Student: The target is small ribosomal subunit protein bS6 from a Deltaproteobacteria bacterium.

Target sequence: MTSYMKYYETLYLIRPDLEVEDYKGVIEKYHKIIEANNGVIINVDEWGKRSLAYNVERFRDGFYVLVRFCGEPDLPDKLLKDFRLDESVLKYIVVKLKDSVDPEELKQGDTSSASEANKKEEVKAKDGSK

Starting binder: QFLLSKEELHRLLMEKIMDYAMRKDRQILINLNKVIERLKKKAKSPEELQEILENDDEIIDEIIEEVLNE

Folding the sequences together gives this model.
């Protein structure tokens, strides 16, 4: 059994003027779209309400959501179509991180992707192993 | 905040790619690692990489187009 999946990341910006329940509904919508299309969600990173380091158009803040997921090659196109039609999503992008990954290894974190994860406990200690 | 962390630079790059796609009014899919590799060839240090990401949209757009044309 080979778990060949593409590894993707999406960043999208939800309007800052939504009610909390509507904001969470947007996140759940895309969670469901990914899974309904045989995708596997690896990580959902909600920044919450954040300001940009630079001015982007007329918006200076919003609810940013970063989702890392695995899926078949057609999944990004389906996501992009839904984002484009969604009035609650102001900006969006999907990028490919890798052509072939094992989702179970990405979910494990510590053991399967150990090169950087094990060193993160050394906060600020730039020494490492030399 | 003088130098952005690797995570902060990653997210800034994602925002720049997002803005490019919106300006082109296109659905694009790009290989992020290839964009990063090309950026690192133009920037000799983390400080220079950050300066490009913050200030030089023309270089970023050129790199995006080059990767899309691969």
């Amino acid at each position: 059994m080979t778990s060949y999946m593409k590894y993707y990341e999406t960043l999208y910006l939800i309007r800052p003027d939504l009610e909390v329940e509507d904001y969470k509904g947007v996140i759940e919508k895309y969670h469901k779209i990914i899974e309904a299309n045989n995708g596997v969600i690896i990580n959902v990173d909600e920044w919450g309400k954040r300001s940009l380091a630079y001015n982007v158009e007329r918006f200076r803040d919003g609810f940013y959501v970063l989702v890392r997921f695995c899926g078949e090659p057609d999944l990004p196109d389906k996501l992009l179509k839904d984002f484009r039609l969604d009035e609650s999503v102001l900006k969006y992008i999907v990028v490919k991180l890798k052509d072939s990954v094992d989702p179970e290894e990405l979910k494990q974190g510590d053991t399967s992707s150990a090169s950087e994860a094990n060193k993160k406990e050394e906060v600020k200690a730039k020494d490492g192993s030399k | 905040q003088f130098l952005l962390s690797k995570e902060e630079l990653h997210r800034l790059l994602m925002e720049k790619i997002m803005d490019y796609a919106m300006r082109k009014d296109r659905q694009i899919l790009i290989n992020l690692n290839k964009v990063i590799e090309r950026l690192k060839k133009k920037a000799k240090s983390p400080e220079e990489l950050q300066e490009i990401l913050e200030n030089d949209d023309e270089i970023i757009d050129e790199i995006i187009e080059e990767v899309l044309n691969e």

Tutor: Every structure and binding outcome here is a prediction from a modeled interface, not a measurement.

Student: The first variant is p.Met18Glu + p.Leu32Trp. Binder Met18, in the first helix, rests against target Lys91, Tyr92 and Ile93. Leu32, in the binder's second helix, meets target Val95 and Leu97. What happens?

Tutor: The predicted effect is strongly negative. Trp32 keeps those partners, while Glu18 touches target Leu11 and Ile93 and hydrogen-bonds to Tyr64. Burying a charge among greasy side chains may cost more than that bond repays, though the bulky tryptophan could also contribute.

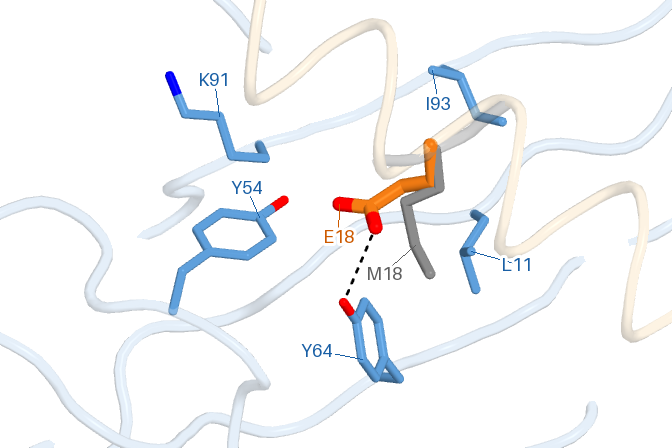
The p.Met18Glu site, old binder overlaid on the new pose, with the old side chain gray, the new orange, and target residues including Leu11, Tyr64 and Ile93 blue. Each close-up shows one of several predicted models, with close polar atoms joined by dashes; the discussion ignores those that don't recur across predictions.

Student: What about p.Ile17Leu + p.Leu32Ala? Binder Ile17, in the first helix, touches target Ile93, and Leu32 again starts against target Val95 and Leu97.

Tutor: This has a negative predicted effect. Leu17 only grazes target Ile93 and Val95. Ala32 keeps its backbone hydrogen bond to target Lys96 but loses Leu97, so both edits seem to loosen hydrophobic packing.

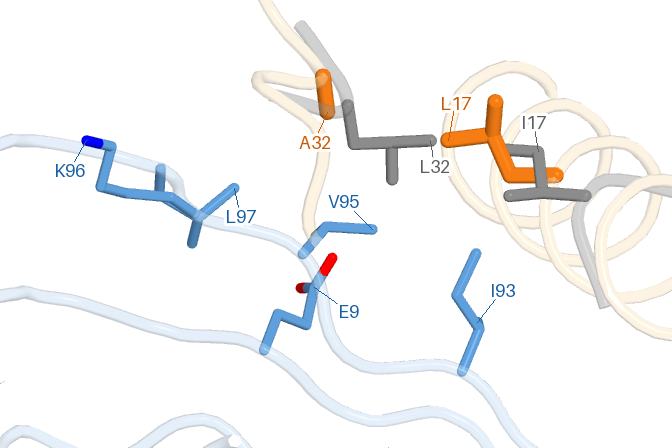
Edits p.Ile17Leu + p.Leu32Ala beside target Ile93, Val95 and Leu97.

Student: In p.Met18Phe + p.Asn31Met, the old methionine lies along target Lys91 to Ile93, and Asn31, on the binder's strand, brushes target Lys96.

Tutor: The predicted effect is strongly negative, and the binder cannot be placed reliably. A rigid ring may fit poorly where methionine can bend, but there are no trustworthy contacts to confirm that.

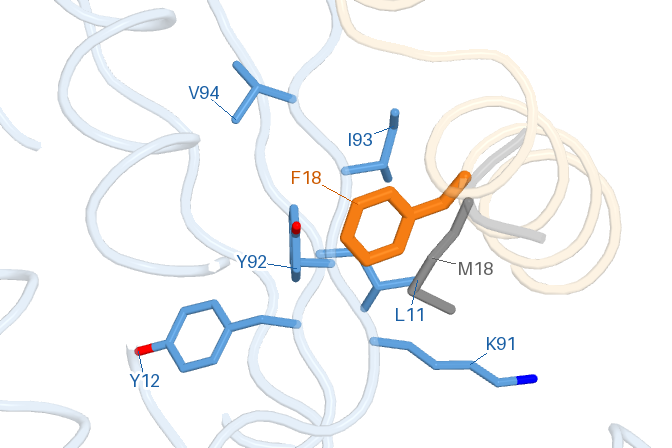
Edit p.Met18Phe, overlaid on the earlier pose, near target Lys91, Tyr92 and Ile93.

Student: And p.Asp25Leu + p.Ile28Leu? Binder loop residue Asp25 forms a salt bridge with target Arg84, and strand residue Ile28 leans on target Ile93.

Tutor: Strongly negative again in the prediction, with no dependable binding arrangement. Losing the charge pair could matter, as could losing a beta-branched side chain, which favors a strand.

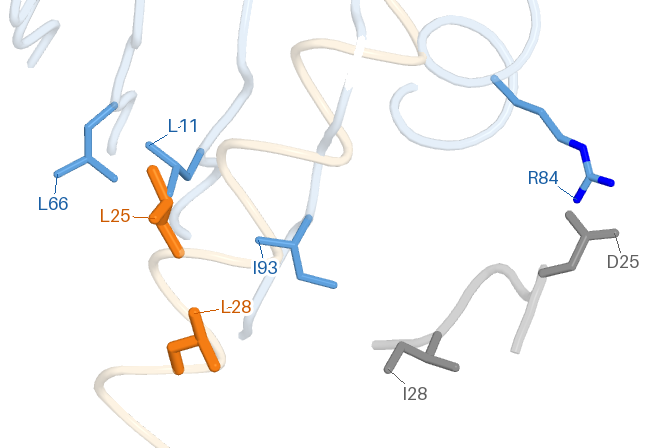
Edits p.Asp25Leu + p.Ile28Leu, overlaid on the earlier pose, near target Arg84 and Ile93.

Student: Next is p.Leu29Phe + p.Asn31Asp, both on the binder's strand. Leu29 sits against target Tyr8, Pro76, Val94 and Val95, while Asn31 hardly reaches target Lys96.

Tutor: The predicted effect is positive, and both edits enter the baseline. Phe29 keeps leucine's partners and adds target Lys96, with which Asp31 now forms a salt bridge. The ring probably fills the hydrophobic patch more fully while the acid complements the lysine, but their shares cannot be separated.

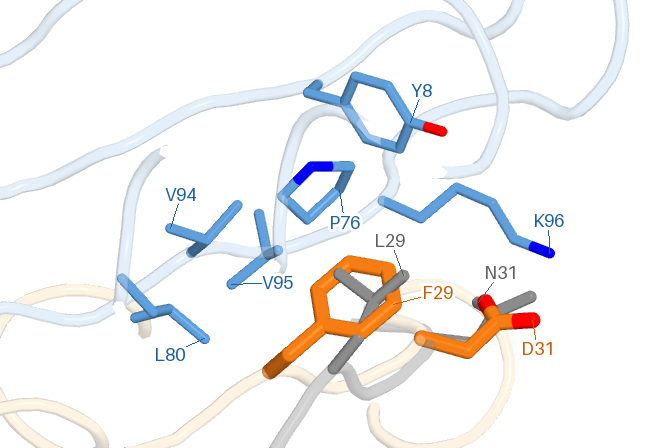
Edits p.Leu29Phe + p.Asn31Asp with target Tyr8, Pro76, Val94 and Lys96.

Student: How does p.Met14Phe + p.Ala21Glu fare? In the binder's first helix, Met14 contacts target Glu9, Leu11, Ile93 and Val95, and Ala21 skims target Ile93.

Tutor: It has a strongly negative predicted effect. Yet Phe14 keeps those partners and adds target Leu66, and Glu21 pairs with target Lys91. Elsewhere, binder Phe29 loses target Val95, and binder Asp31 nears the like charge of target Asp99. Perhaps the extra bulk on the helix disturbs the strand's fit.

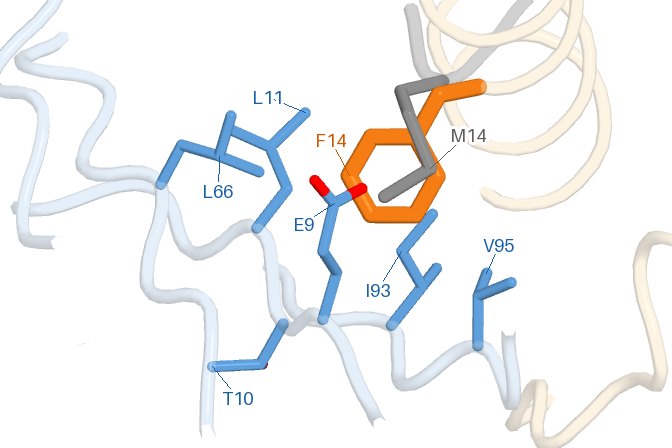
Edit p.Met14Phe among target Glu9, Leu11, Leu66, Ile93 and Val95.

Student: Take p.Arg11Gln + p.Asp31Trp. Binder Arg11, in the first helix, forms a salt bridge with target Asp45 and lies against Trp47. Binder Asp31 pairs with target Lys96.

Tutor: The predicted effect is neutral, so the baseline stays. Both salt bridges go, but Gln11 still touches target Trp47, and Trp31 spreads over target Lys96, Leu97 and Lys98. Added packing may offset the lost attraction.

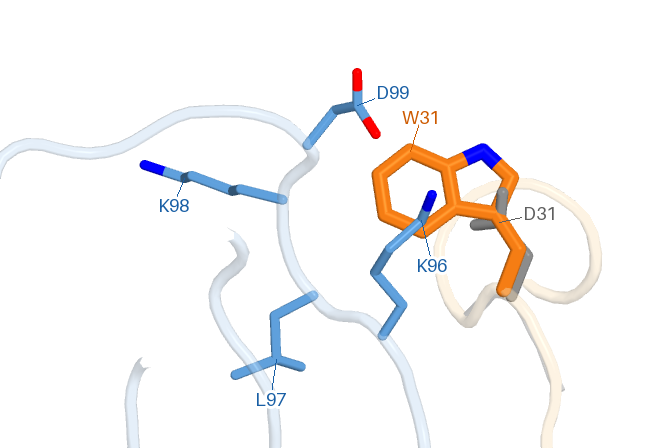
Edit p.Asp31Trp alongside target Lys96, Leu97 and Lys98.

Student: What of p.Glu7Leu + p.Phe29Met? Glu7, early in the binder's first helix, has no stable partner. Phe29 covers target Tyr8, Pro76 and Val94 to Lys96.

Tutor: Here the predicted effect is negative. Leu7 reaches target Ala117, but Met29 retains only target Val94. That suggests this patch prefers a broad ring to a slender, flexible chain.

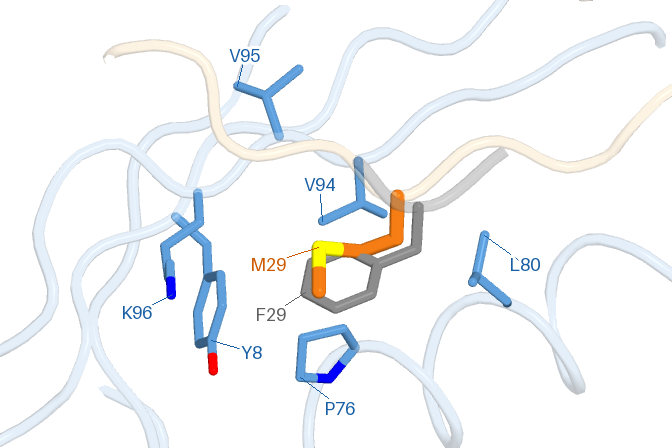
Edit p.Phe29Met facing target Tyr8, Pro76 and Val94.

Student: Then comes p.Met14Asn + p.Ile30Glu. Binder Met14 nestles among target Glu9, Leu11, Ile93 and Val95. Ile30, on the binder's strand, also touches Val95 and makes backbone hydrogen bonds with target Val94 and Lys96.

Tutor: The predicted effect is strongly negative, and no credible pose emerges. Both edits put polar groups where hydrophobic ones cover target Val95, which plausibly undermines the core of the interface.

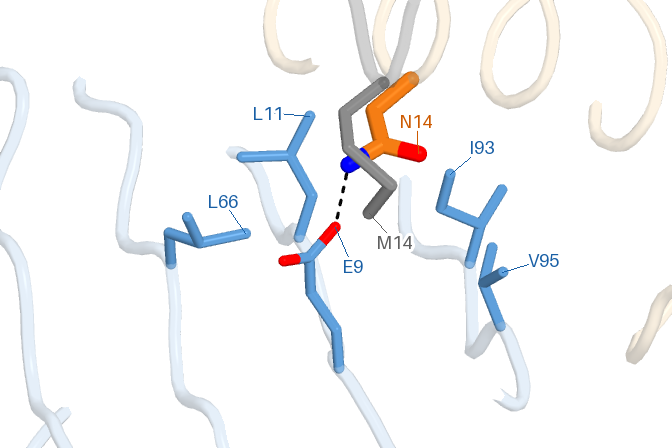
Edit p.Met14Asn with target Leu11, Ile93 and Val95.

Student: And p.Ala21Gly + p.Asp25Tyr? Binder Ala21 just grazes target Ile93, and binder Asp25 has no lasting contact in this baseline.

Tutor: The predicted effect is neutral, and neither edit is kept. Neither new residue engages the target steadily, so these positions appear peripheral in this baseline.

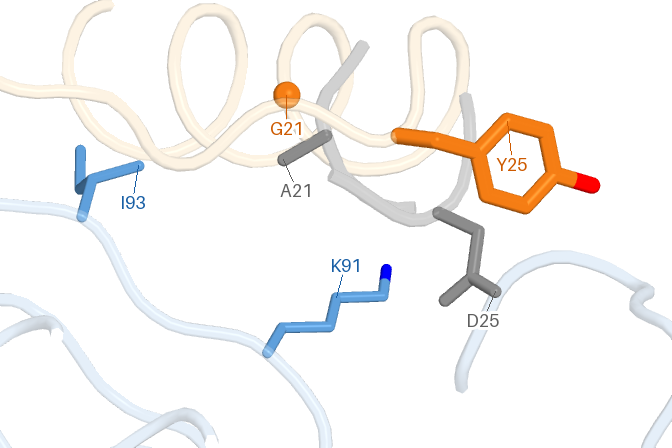
Edits p.Ala21Gly + p.Asp25Tyr with target Lys91 and Ile93.

Student: With p.Glu7Asp + p.Met14Thr, the binder changes an unengaged glutamate and the methionine on target Glu9, Leu11, Ile93 and Val95. What follows?

Tutor: A negative predicted effect. Asp7 stays unengaged. Thr14 hydrogen-bonds to target Glu9 and touches Leu11, but misses Ile93 and Val95, while binder His10 loses its hold on Glu9. Threonine is probably too short to span this surface.

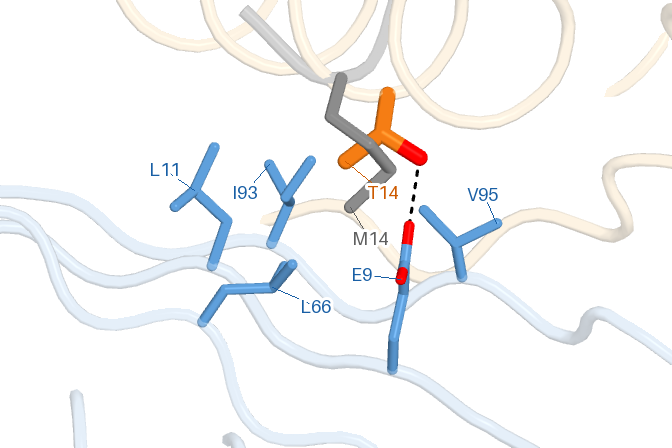
Edit p.Met14Thr near target Glu9, Leu11, Ile93 and Val95.

Student: Consider p.Met22His + p.Ile28Val. Met22, late in the binder's first helix, touches target Val56 and Lys91. Binder Ile28 meets target Ile93 and bonds backbone to backbone with Val94.

Tutor: The predicted effect is positive, so both join Phe29 and Asp31 in the baseline. His22 touches only target Lys91, and Val28 keeps the backbone bond without the Ile93 packing. Valine preserves the beta branching that suits a strand, but the contacts don't explain the gain.

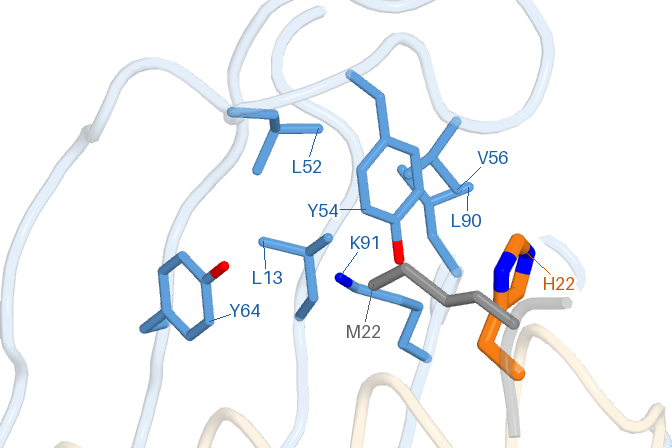
Edit p.Met22His near target Tyr54, Val56 and Lys91.

Student: What does p.Glu15Phe + p.Met18Tyr do? On the binder's first helix, Glu15 rests on target Trp47, and Met18 now contacts target Leu11, Tyr64 and Lys91 to Ile93.

Tutor: Its predicted effect is strongly negative. Phe15 adds target Leu11, Leu52 and Phe59, but Tyr18 loses target Tyr92. The binder shifts, and its Asp19 loses a salt bridge to target Lys91. The rings may be pushing the helix out of its preferred seat.

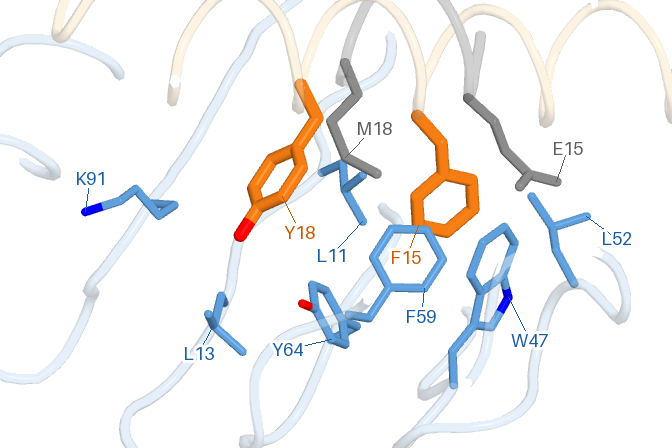
Edits p.Glu15Phe + p.Met18Tyr among target Leu11, Trp47, Phe59 and Tyr64.

Student: How about p.Glu7Lys + p.Gln27Asp? Binder Glu7 brushes target Arg68. Gln27, in the binder's loop, touches target Leu80, Arg84 and Tyr92 and hydrogen-bonds to Leu80's backbone.

Tutor: The baseline stands, as the predicted effect is neutral. Lys7 scarcely reaches target Asp45. Asp27 trades the backbone bond for a salt bridge with target Arg84 and a hydrogen bond to Tyr92, apparently an even exchange.

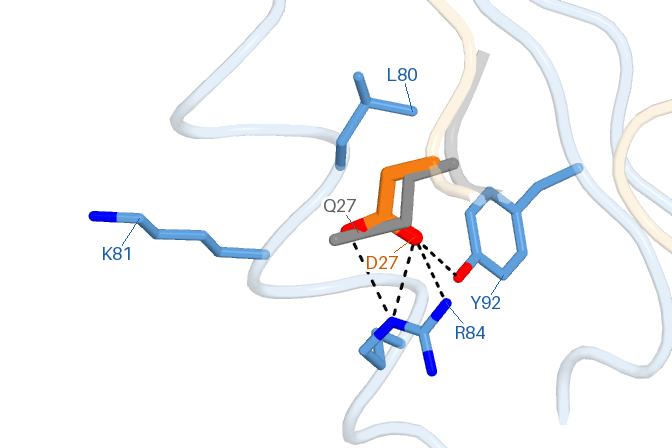
Edit p.Gln27Asp beside target Leu80, Arg84 and Tyr92.

Student: In p.Glu8Asp + p.Glu15Pro, both sites lie in the binder's first helix. Glu8 has no regular partner, and Glu15 lies against target Trp47.

Tutor: The predicted effect is strongly negative. Asp8 remains free and Pro15 touches target Leu11 and Trp47, but binder His10 loses target Glu9. Proline lacks the backbone hydrogen needed for helical bonding, so a distorted helix is a likely cause.

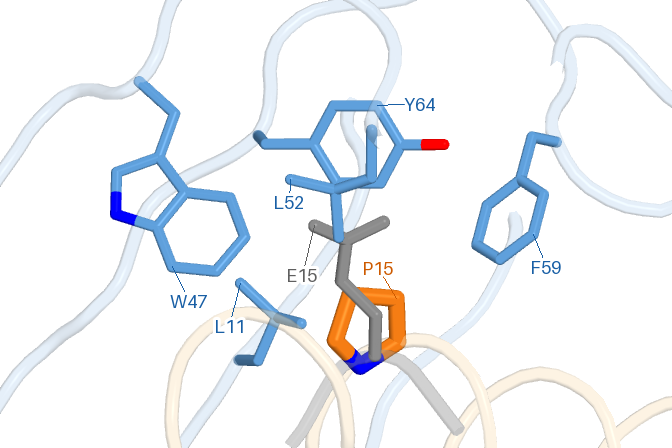
Edit p.Glu15Pro next to target Leu11 and Trp47.

Student: And p.Gln27Tyr + p.Asp31Glu? Binder Gln27 sits among target Leu80, Arg84 and Tyr92, and binder Asp31 pairs with target Lys96.

Tutor: That gives a negative predicted effect. Glu31 preserves the salt bridge. Tyr27 hydrogen-bonds to target Asp77 but leaves Arg84 and Tyr92, and binder Val28 loses its backbone bond to target Val94. A larger loop residue may strain the neighboring strand, though neither edit is tested alone.

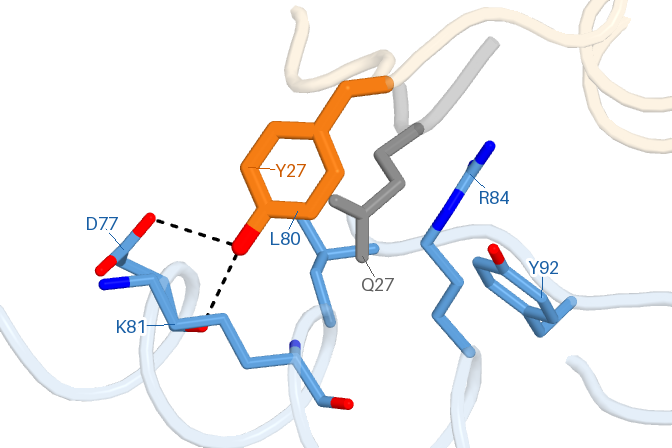
Edit p.Gln27Tyr with target Asp77, Leu80, Arg84 and Tyr92.

Student: What about p.Phe2Tyr + p.Ser5Thr, in the binder's opening loop? Neither old residue has a consistent target contact.

Tutor: The predicted effect is neutral, leaving the baseline unchanged. Tyr2 finds no stable partner and Thr5 only skims target Lys130, so this loop probably contributes little.

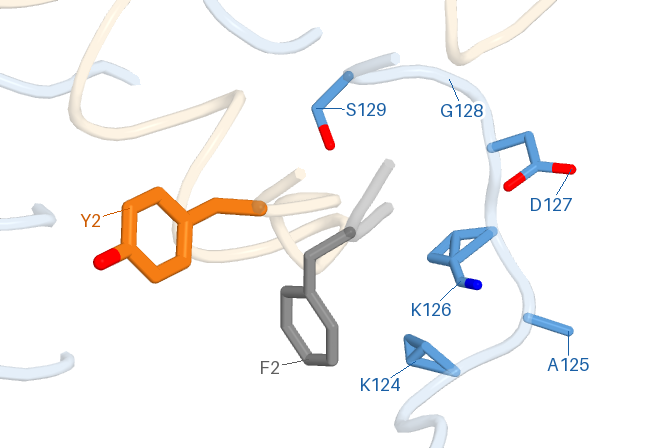
Edit p.Phe2Tyr with target Lys124 through Ser129.

Student: Now p.Asp19Phe + p.Leu32Glu. Asp19, in the binder's first helix, hydrogen-bonds to target Tyr54 and pairs with Lys91. Binder Leu32 covers target Val95 and Leu97.

Tutor: The predicted effect is negative. Phe19 gives up those polar links and touches target Ala53 instead. Glu32 keeps leucine's partners, but binder Phe29 and Ile30 lose target Val95. Both the lost salt bridge and the charge on a hydrophobic patch could be responsible.

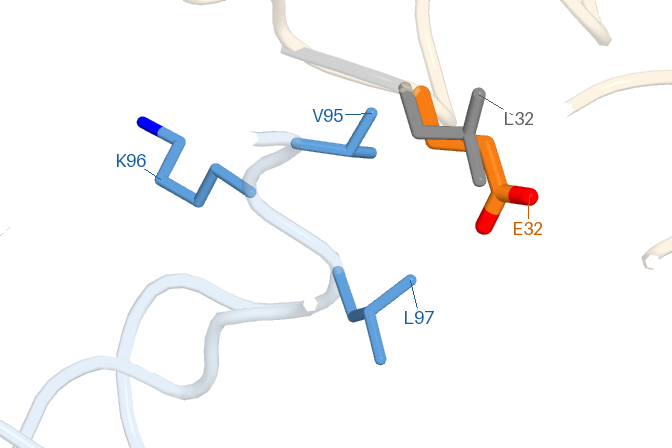
Edit p.Leu32Glu against target Val95, Lys96 and Leu97.

Student: Which design comes out best overall?

Tutor: The one carrying p.Met22His + p.Ile28Val + p.Leu29Phe + p.Asn31Asp. Relative to the start, the predicted effect is strongly positive, and the interface is modeled with confidence.

Final binder: QFLLSKEELHRLLMEKIMDYAHRKDRQVFIDLNKVIERLKKKAKSPEELQEILENDDEIIDEIIEEVLNE

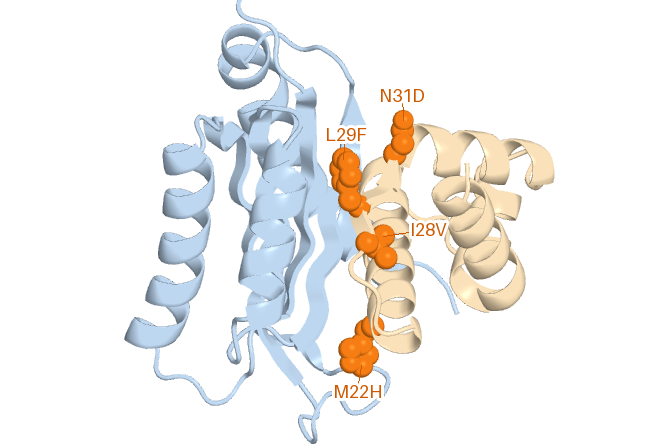
The final complex, target pale blue and binder pale orange, with side chains that differ from the start as orange spheres.

Student: So what does this target want from a binder?

Tutor: The predictions favor a binder strand paired with the backbone of target Val94 and Lys96, with beta-branched residues at binder positions 28 and 30. They favor aromatic Phe29 against target Tyr8 and Pro76, and hydrophobic Leu32 on target Val95 and Leu97. Binder Asp31 suits target Lys96, although a variant with tryptophan there holds level.

On the binder's first helix, they favor long, flexible, nonpolar Met14 and Met18, along with Ile17, over the target surface around Leu11 and Ile93. Polar partners surround this core: binder His10 with target Glu9, binder Asp19 with target Lys91 and Tyr54, and binder loop residue Gln27 with the backbone of target Leu80. Binder His22 is accommodated beside target Lys91.

They disfavor rings or polar replacements at binder positions 14 and 18, proline within the helix, a bulky ring at 19 or 27, acids at 30 or 32, and trimming the side chains at 29 or 32. Because the edits come in pairs, each of these preferences remains an inference.